# A nanobody against a bacterial plasmid stabilization protein

The target is a bacterial plasmid stabilization system protein. Its site is a helical surface where acidic side chains adjoin a hydrophobic patch.

Target sequence: MQLELSRYIEGDLDDIADYIAQDNPIRAVTFIQDIRTKFFDIQHHPLIYQLRPDIGEDARMATHGSYAILFRIMGEIIRIERVIYGSRDLSGIFKPSKWCAPEQT

Starting nanobody: EVQLVESGGGLVQAGGSLRLFCAASGFTVSDYVMAWLRQAPGKRREWVALIITRRTRAYADSVKDRFTISRDNAKNTVSLQMNSLKPEDTAIYFCARLVFSPNTLWGQGTQVTVSS

A model of the two together, with the target as the first chain:
Amino acid sequence: MQLELSRYIEGDLDDIADYIAQDNPIRAVTFIQDIRTKFFDIQHHPLIYQLRPDIGEDARMATHGSYAILFRIMGEIIRIERVIYGSRDLSGIFKPSKWCAPEQT
Amino acid sequence: EVQLVESGGGLVQAGGSLRLFCAASGFTVSDYVMAWLRQAPGKRREWVALIITRRTRAYADSVKDRFTISRDNAKNTVSLQMNSLKPEDTAIYFCARLVFSPNTLWGQGTQVTVSS
Repeated sequence: MQLELSRYIEGDLDDIADYIAQDNPIRAVTFIQDIRTKFFDIQHHPLIYQLRPDIGEDARMATHGSYAILFRIMGEIIRIERVIYGSRDLSGIFKPSKWCAPEQT
Repeated sequence: EVQLVESGGGLVQAGGSLRLFCAASGFTVSDYVMAWLRQAPGKRREWVALIITRRTRAYADSVKDRFTISRDNAKNTVSLQMNSLKPEDTAIYFCARLVFSPNTLWGQGTQVTVSS
């Protein structure tokens, strides 16, 4: 299956790395590497992660530390949609009104 | 097949500037944490600059405000601008790709010598 990252993932990783690197640049490196390793794990074993219908119809969630990695299976494609701090409101993230703003054309 | 090749080293007077380049082949630099490290004679290899994400950069305290790490995605290169060079900056400089496994990829290194 093919791995795809939503347009929001770069910004999500930037925010995480900026936050950690203020105090510990090496921890920021290892944390970002661990998240990217989790993307690989999701790509190869997507069905072991529980569905989260409270977030969206096809939403699945993996975790790393206090961060949620939200993804969905789109035919032959695994799309990583967001990496967000787990205390945030996760409802509606896969819905058009919150973070699925109209695609740039 | 996967390679890093450093260039741009040389001899420079104290207070001068030098720009190092790292050309990557076999992979895309923007997909990885990229780093510059250095090793002075008789010392351990130490990191000096990191590109952690698209935006996030970090520097060792000894080079902060003097060195700038950059990435050129079109050329698939990473560079290190070194300003206000000191004799203490004399070292072999290495480009590295940091990965999620023990497979850190290193270049061969480029010598920087700062004369007083």

All structures and binding effects described here are computed, and none is measured. Numbering is sequential along each chain and follows no antibody scheme. Each candidate is made from, and compared with, the best design so far. Swapped residues belong to the binder, and their contact partners to the target.

## CDR1 and CDR2

Swapping Ser30 to Arg and Tyr32 to His in CDR1 is predicted to be beneficial, and both are kept. Ser30 only grazes target Arg36, whereas the long, positive Arg30 forms a salt bridge with Glu10. Position 32 hardly reaches Arg36 in either form, so the charge pair is the likelier cause.

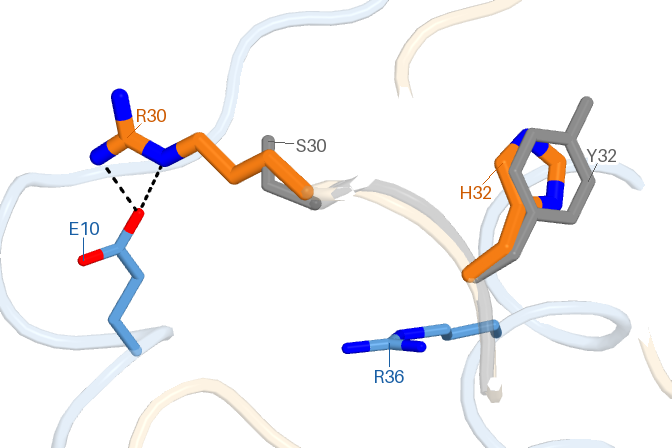
Ser30 to Arg and Tyr32 to His near target Glu10 and Arg36, with old side chains gray, new ones orange and target residues blue. These views use one predicted model apiece and draw its polar contacts as dashes; some don't hold up in repeat predictions, and the text doesn't count them.

In CDR2, Arg54 to Lys with Arg55 to His is predicted to be deleterious. Lys54 keeps the salt bridge to target Glu10 but loses that to Asp14, while His55 hydrogen-bonds to Asp14 but gives up bridges to Asp15 and Asp18. Poorer pairing with this acidic surface probably explains the result.

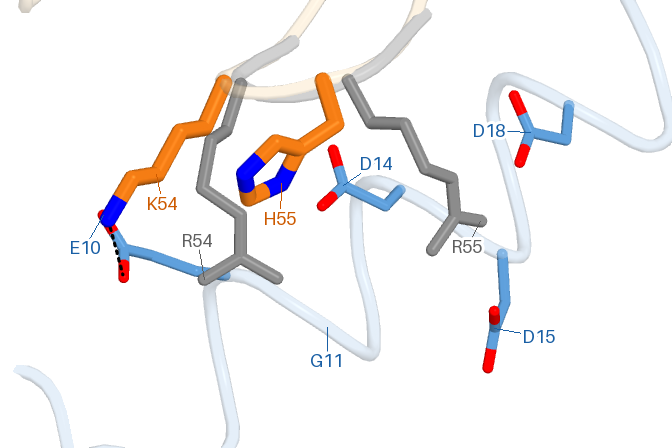
Arg54 to Lys and Arg55 to His beside target Glu10, Asp14, Asp15 and Asp18.

A strongly deleterious effect is predicted for Leu50 to Val with Ile52 to Thr. Val50 still meets target Val29, but the smaller, polar Thr52 leaves Ala28, Val29 and Ile32 for Ala21, and the nanobody sits differently. The patch seems to need more hydrophobic bulk.

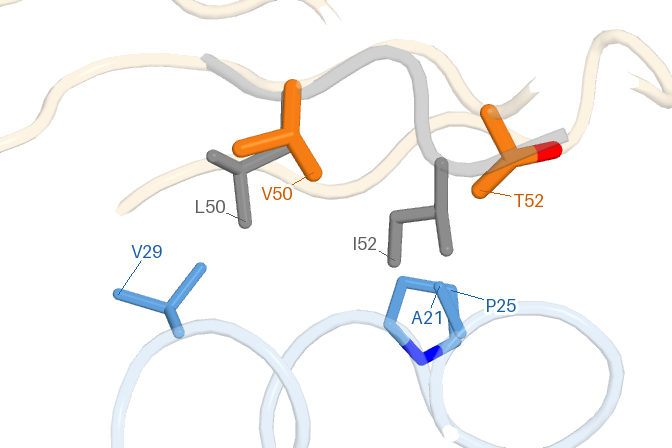
Leu50 to Val and Ile52 to Thr near target Ala21, Pro25 and Val29, with the old binder laid onto the new pose.

## The loops flanking CDR2

Val33 to Ile in CDR1 with Phe100 to Tyr in CDR3 is predicted to be deleterious. Ile33 reaches target Ile32 and Gln33 as well as Val29, position 100 shifts from Thr37 to Gln33, and binder Asp31 loses its backbone hydrogen bond to Arg36. The added bulk may displace the loops.

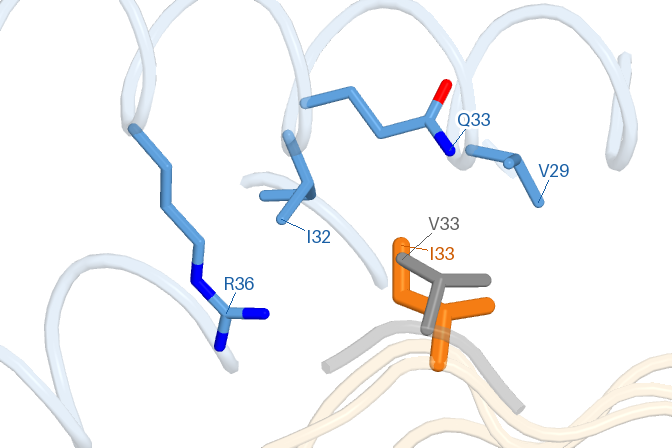
Val33 to Ile among target Val29, Ile32, Gln33 and Arg36.

The prediction for Asp31 to Asn is neutral, so Asp31 stays. Its backbone hydrogen bond to target Arg36 disappears with the swap, as does the contact of binder Phe100 with Thr37, suggesting that neither contributes much.

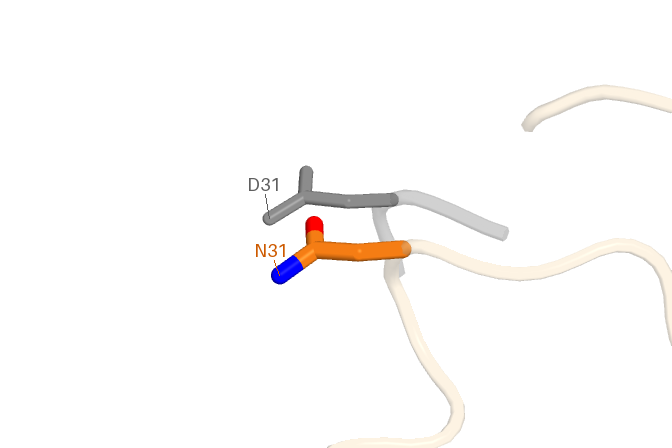
Asp31 to Asn in the binder.

## CDR2 at the acidic helix

Thr53 to Ile alone is predicted to be strongly deleterious. Threonine rests against target Leu13, Asp14, Ala17 and Ile32 while hydrogen-bonding to Asp14. Isoleucine keeps much of the packing but has no hydroxyl for that bond, and binder Ile52 and Arg54 also lose some packing. The position appears to suit a small side chain with both polar and nonpolar parts.

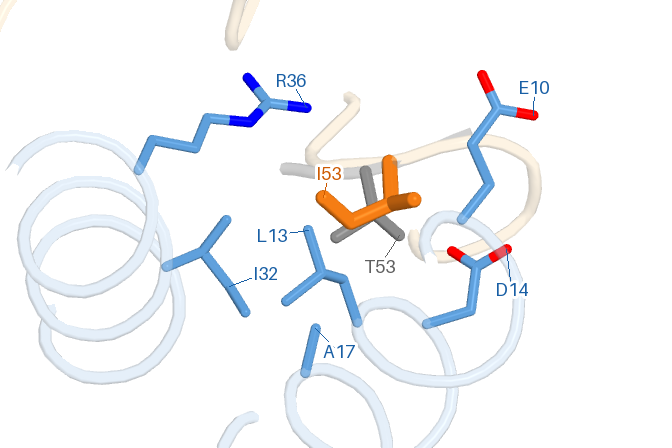
Thr53 to Ile among target Glu10, Leu13, Asp14, Ala17 and Ile32.

Combining Arg55 to Leu with Thr56 to Phe is predicted to be strongly deleterious. The original pair supplies salt bridges to target Asp15 and Asp18 and hydrogen bonds to Asp14 and Asp18. Hydrophobic groups plausibly suit these acids poorly, but the candidate cannot be placed reliably, so its contacts are unknown.

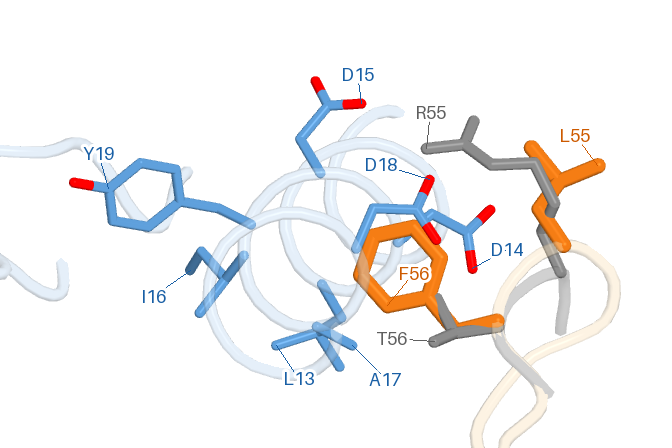
Arg55 to Leu and Thr56 to Phe, laid onto the earlier pose near target Asp14, Asp15 and Asp18.

Thr56 to Ala with Phe100 to Ser is predicted to be beneficial, giving a new best design so far. Ala56 retains contact with target Ala17 but drops the hydrogen bonds to Asp14 and Asp18, and Ser100 largely withdraws from Thr37. Binder Val33 gains packing against Gln33, and Ile52 against Ala17. Smaller side chains may let their neighbors settle, although other contacts vanish and the gain is not clearly explained.

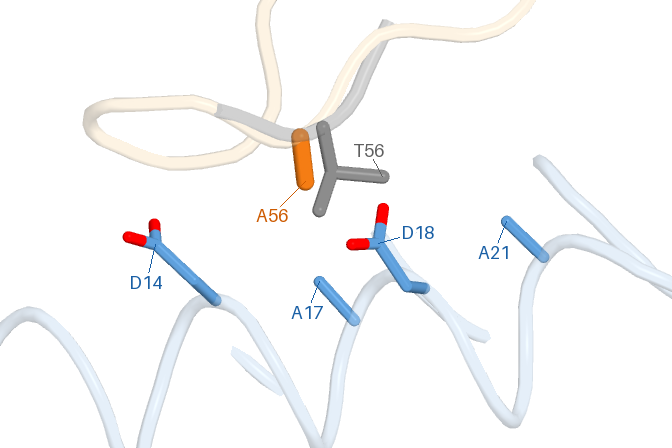
Thr56 to Ala beside target Asp14, Ala17, Asp18 and Ala21.

## Around target Gln33 and Arg36

In CDR3, Leu98 to Asn is predicted to be beneficial and is carried forward. Leu98 makes a backbone hydrogen bond to target Gln33. Asn98 instead lies against that residue, while binder Val99 takes over the backbone bond. A compact amide may be a better neighbor for the polar glutamine.

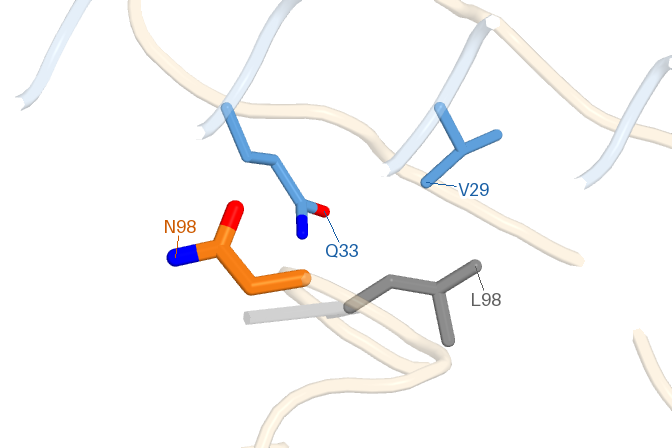
Leu98 to Asn near target Val29 and Gln33.

Returning His32 to Tyr is predicted to be neutral, and histidine remains. Either ring only brushes target Arg36, which supports Arg30 as the source of the earlier CDR1 gain.

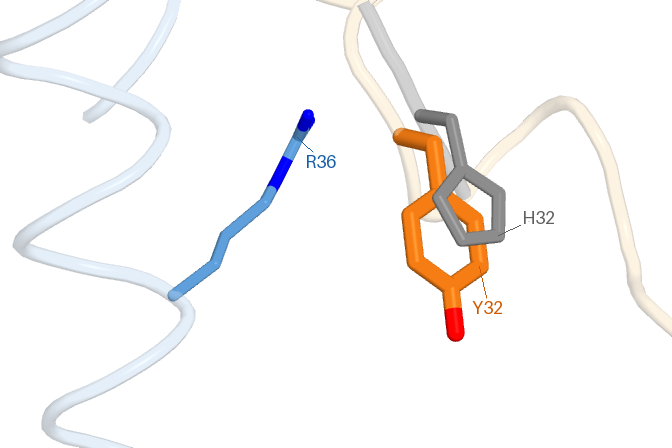
His32 to Tyr near target Arg36.

## Around target Asp14

For Arg55 to Lys, the predicted effect is neutral, so arginine is retained. Lysine preserves the packing and backbone hydrogen bond with target Asp14 without the salt bridge that arginine now makes there. That bridge seems dispensable, at least while the positive charge remains.

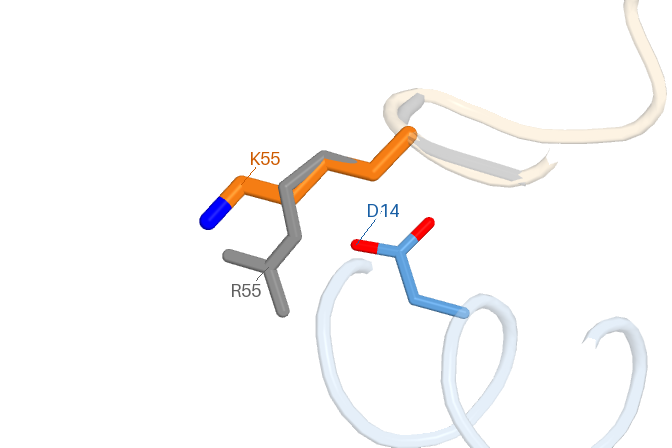
Arg55 to Lys beside target Asp14.

Arg54 to Lys with Ala56 to Asn is predicted to be deleterious. Asn56 adds packing against target Ala17 and a hydrogen bond to Asp18, but Lys54 again bridges only to Glu10. Arginine's broad guanidinium group may matter because it spans both Glu10 and Asp14, though this swap is never tested alone.

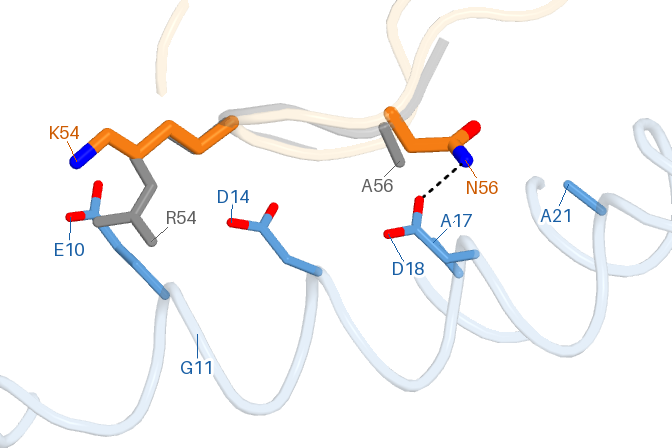
Arg54 to Lys and Ala56 to Asn near target Glu10, Asp14, Ala17 and Asp18.

## The hydrophobic patch and its borders

The candidate carrying Ile52 to Trp and Thr53 to Ile is predicted to be strongly deleterious. No dependable placement emerges. Tryptophan may be too large for isoleucine's space among target Ala17, Ala28, Val29 and Ile32, but Ile53, already costly alone, could suffice.

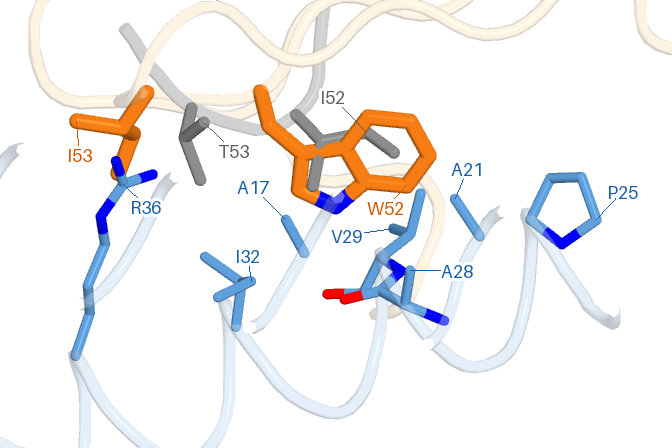
Ile52 to Trp and Thr53 to Ile, laid onto the earlier pose near target Ala17, Ala28, Val29 and Ile32.

Ala58 to Leu in CDR2 with Val99 to Pro in CDR3 gives a strongly deleterious prediction. Leu58 still touches target Pro25, but binder Trp47 and Leu50 lose it, perhaps crowded away. Proline, which lacks a backbone amide hydrogen, also forfeits the bond to Gln33. Either swap could be responsible.

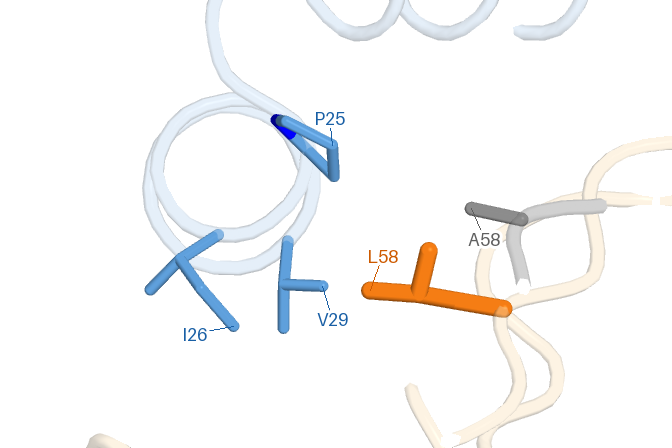
Ala58 to Leu beside target Pro25, Ile26 and Val29.

Reverting Ala56 to Thr is predicted to be neutral, and alanine stays. Where alanine now makes little contact, threonine restores hydrogen bonds to target Asp14 and Asp18, which may merely repay the cost of displacing water. This points to Ser100 as the likelier source of the earlier paired gain.

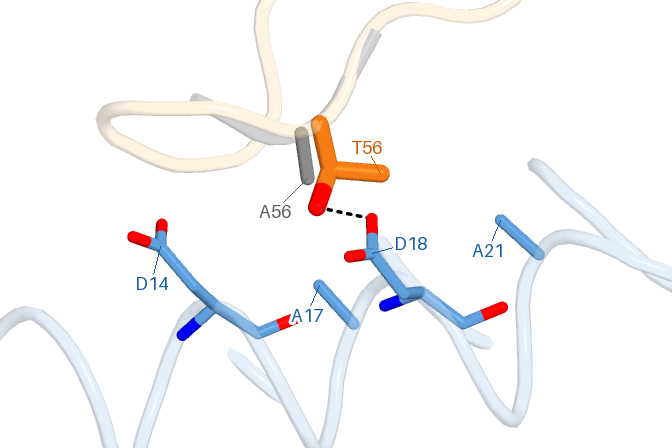
Ala56 to Thr beside target Asp14, Ala17, Asp18 and Ala21.

Together, Val33 to Leu and Arg55 to Ile are predicted to be strongly deleterious. Leu33 keeps target Val29 but loses Gln33. Ile55 retains the backbone bond to Asp14, yet that acid loses its salt bridges to both binder positions 54 and 55. Lost charge pairing is a plausible cause, though Leu33 may contribute.

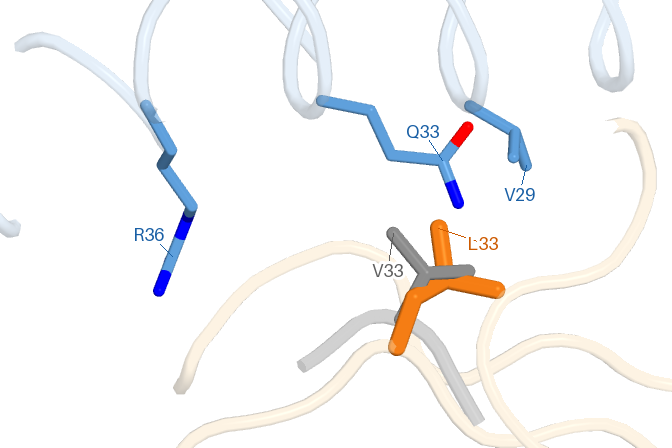
Val33 to Leu near target Val29, Gln33 and Arg36.

Leu50 to Ile with Asn98 to Tyr is predicted to be strongly deleterious. Ile50, branched closer to the backbone, holds target Val29 but loses Pro25. The bulky Tyr98 meets Val29 instead of Gln33, and binder Val99 loses its bond to Gln33. Both swaps may disturb the fit.

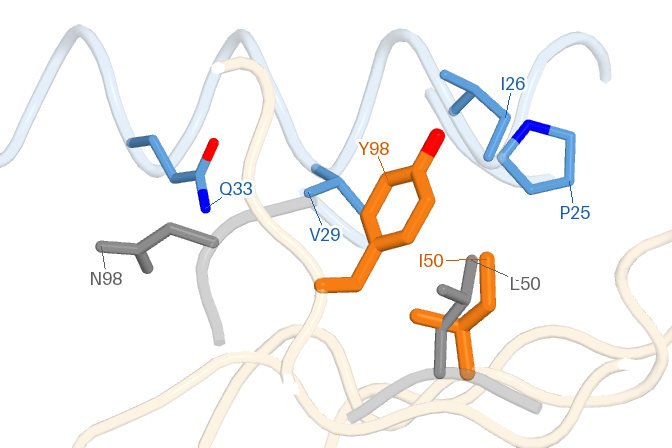
Leu50 to Ile and Asn98 to Tyr near target Pro25, Ile26, Val29 and Gln33.

## The whole interface

The best design overall carries Ser30 to Arg, Tyr32 to His, Thr56 to Ala, Leu98 to Asn and Phe100 to Ser, and its predicted binding is far better than that of the starting nanobody.

Final sequence: EVQLVESGGGLVQAGGSLRLFCAASGFTVRDHVMAWLRQAPGKRREWVALIITRRARAYADSVKDRFTISRDNAKNTVSLQMNSLKPEDTAIYFCARNVSSPNTLWGQGTQVTVSS

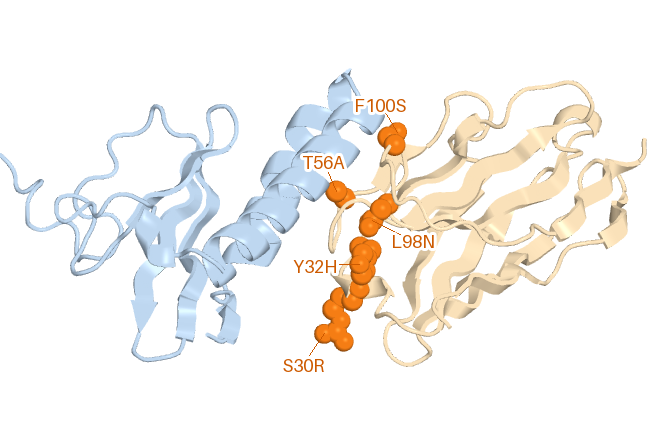
The final complex, with the target pale blue, the binder pale orange and side chains that differ from the start as orange spheres.

The predictions favor an interface centered on CDR2. Facing target Glu10 and Asp14, they favor binder Arg54, a positive residue at 55 and the small, hydrogen-bonding Thr53. Over the hydrophobic patch from target Pro25 to Ile32, they favor keeping binder Val33, framework Trp47, Leu50, Ile52 and a small Ala58. At target Gln33, they favor binder Asn98 and the backbone bond from Val99. Binder Arg30 and a small Ser100 have indirect support, although neither is among the final design's main contacts.

The predictions tolerate the alternatives tried at binder positions 31 and 32, and either Ala or Thr at 56. They disfavor bulky hydrophobic residues facing the acids and, on the evidence of paired swaps, reshaping the side chains over the hydrophobic patch or placing proline at 99.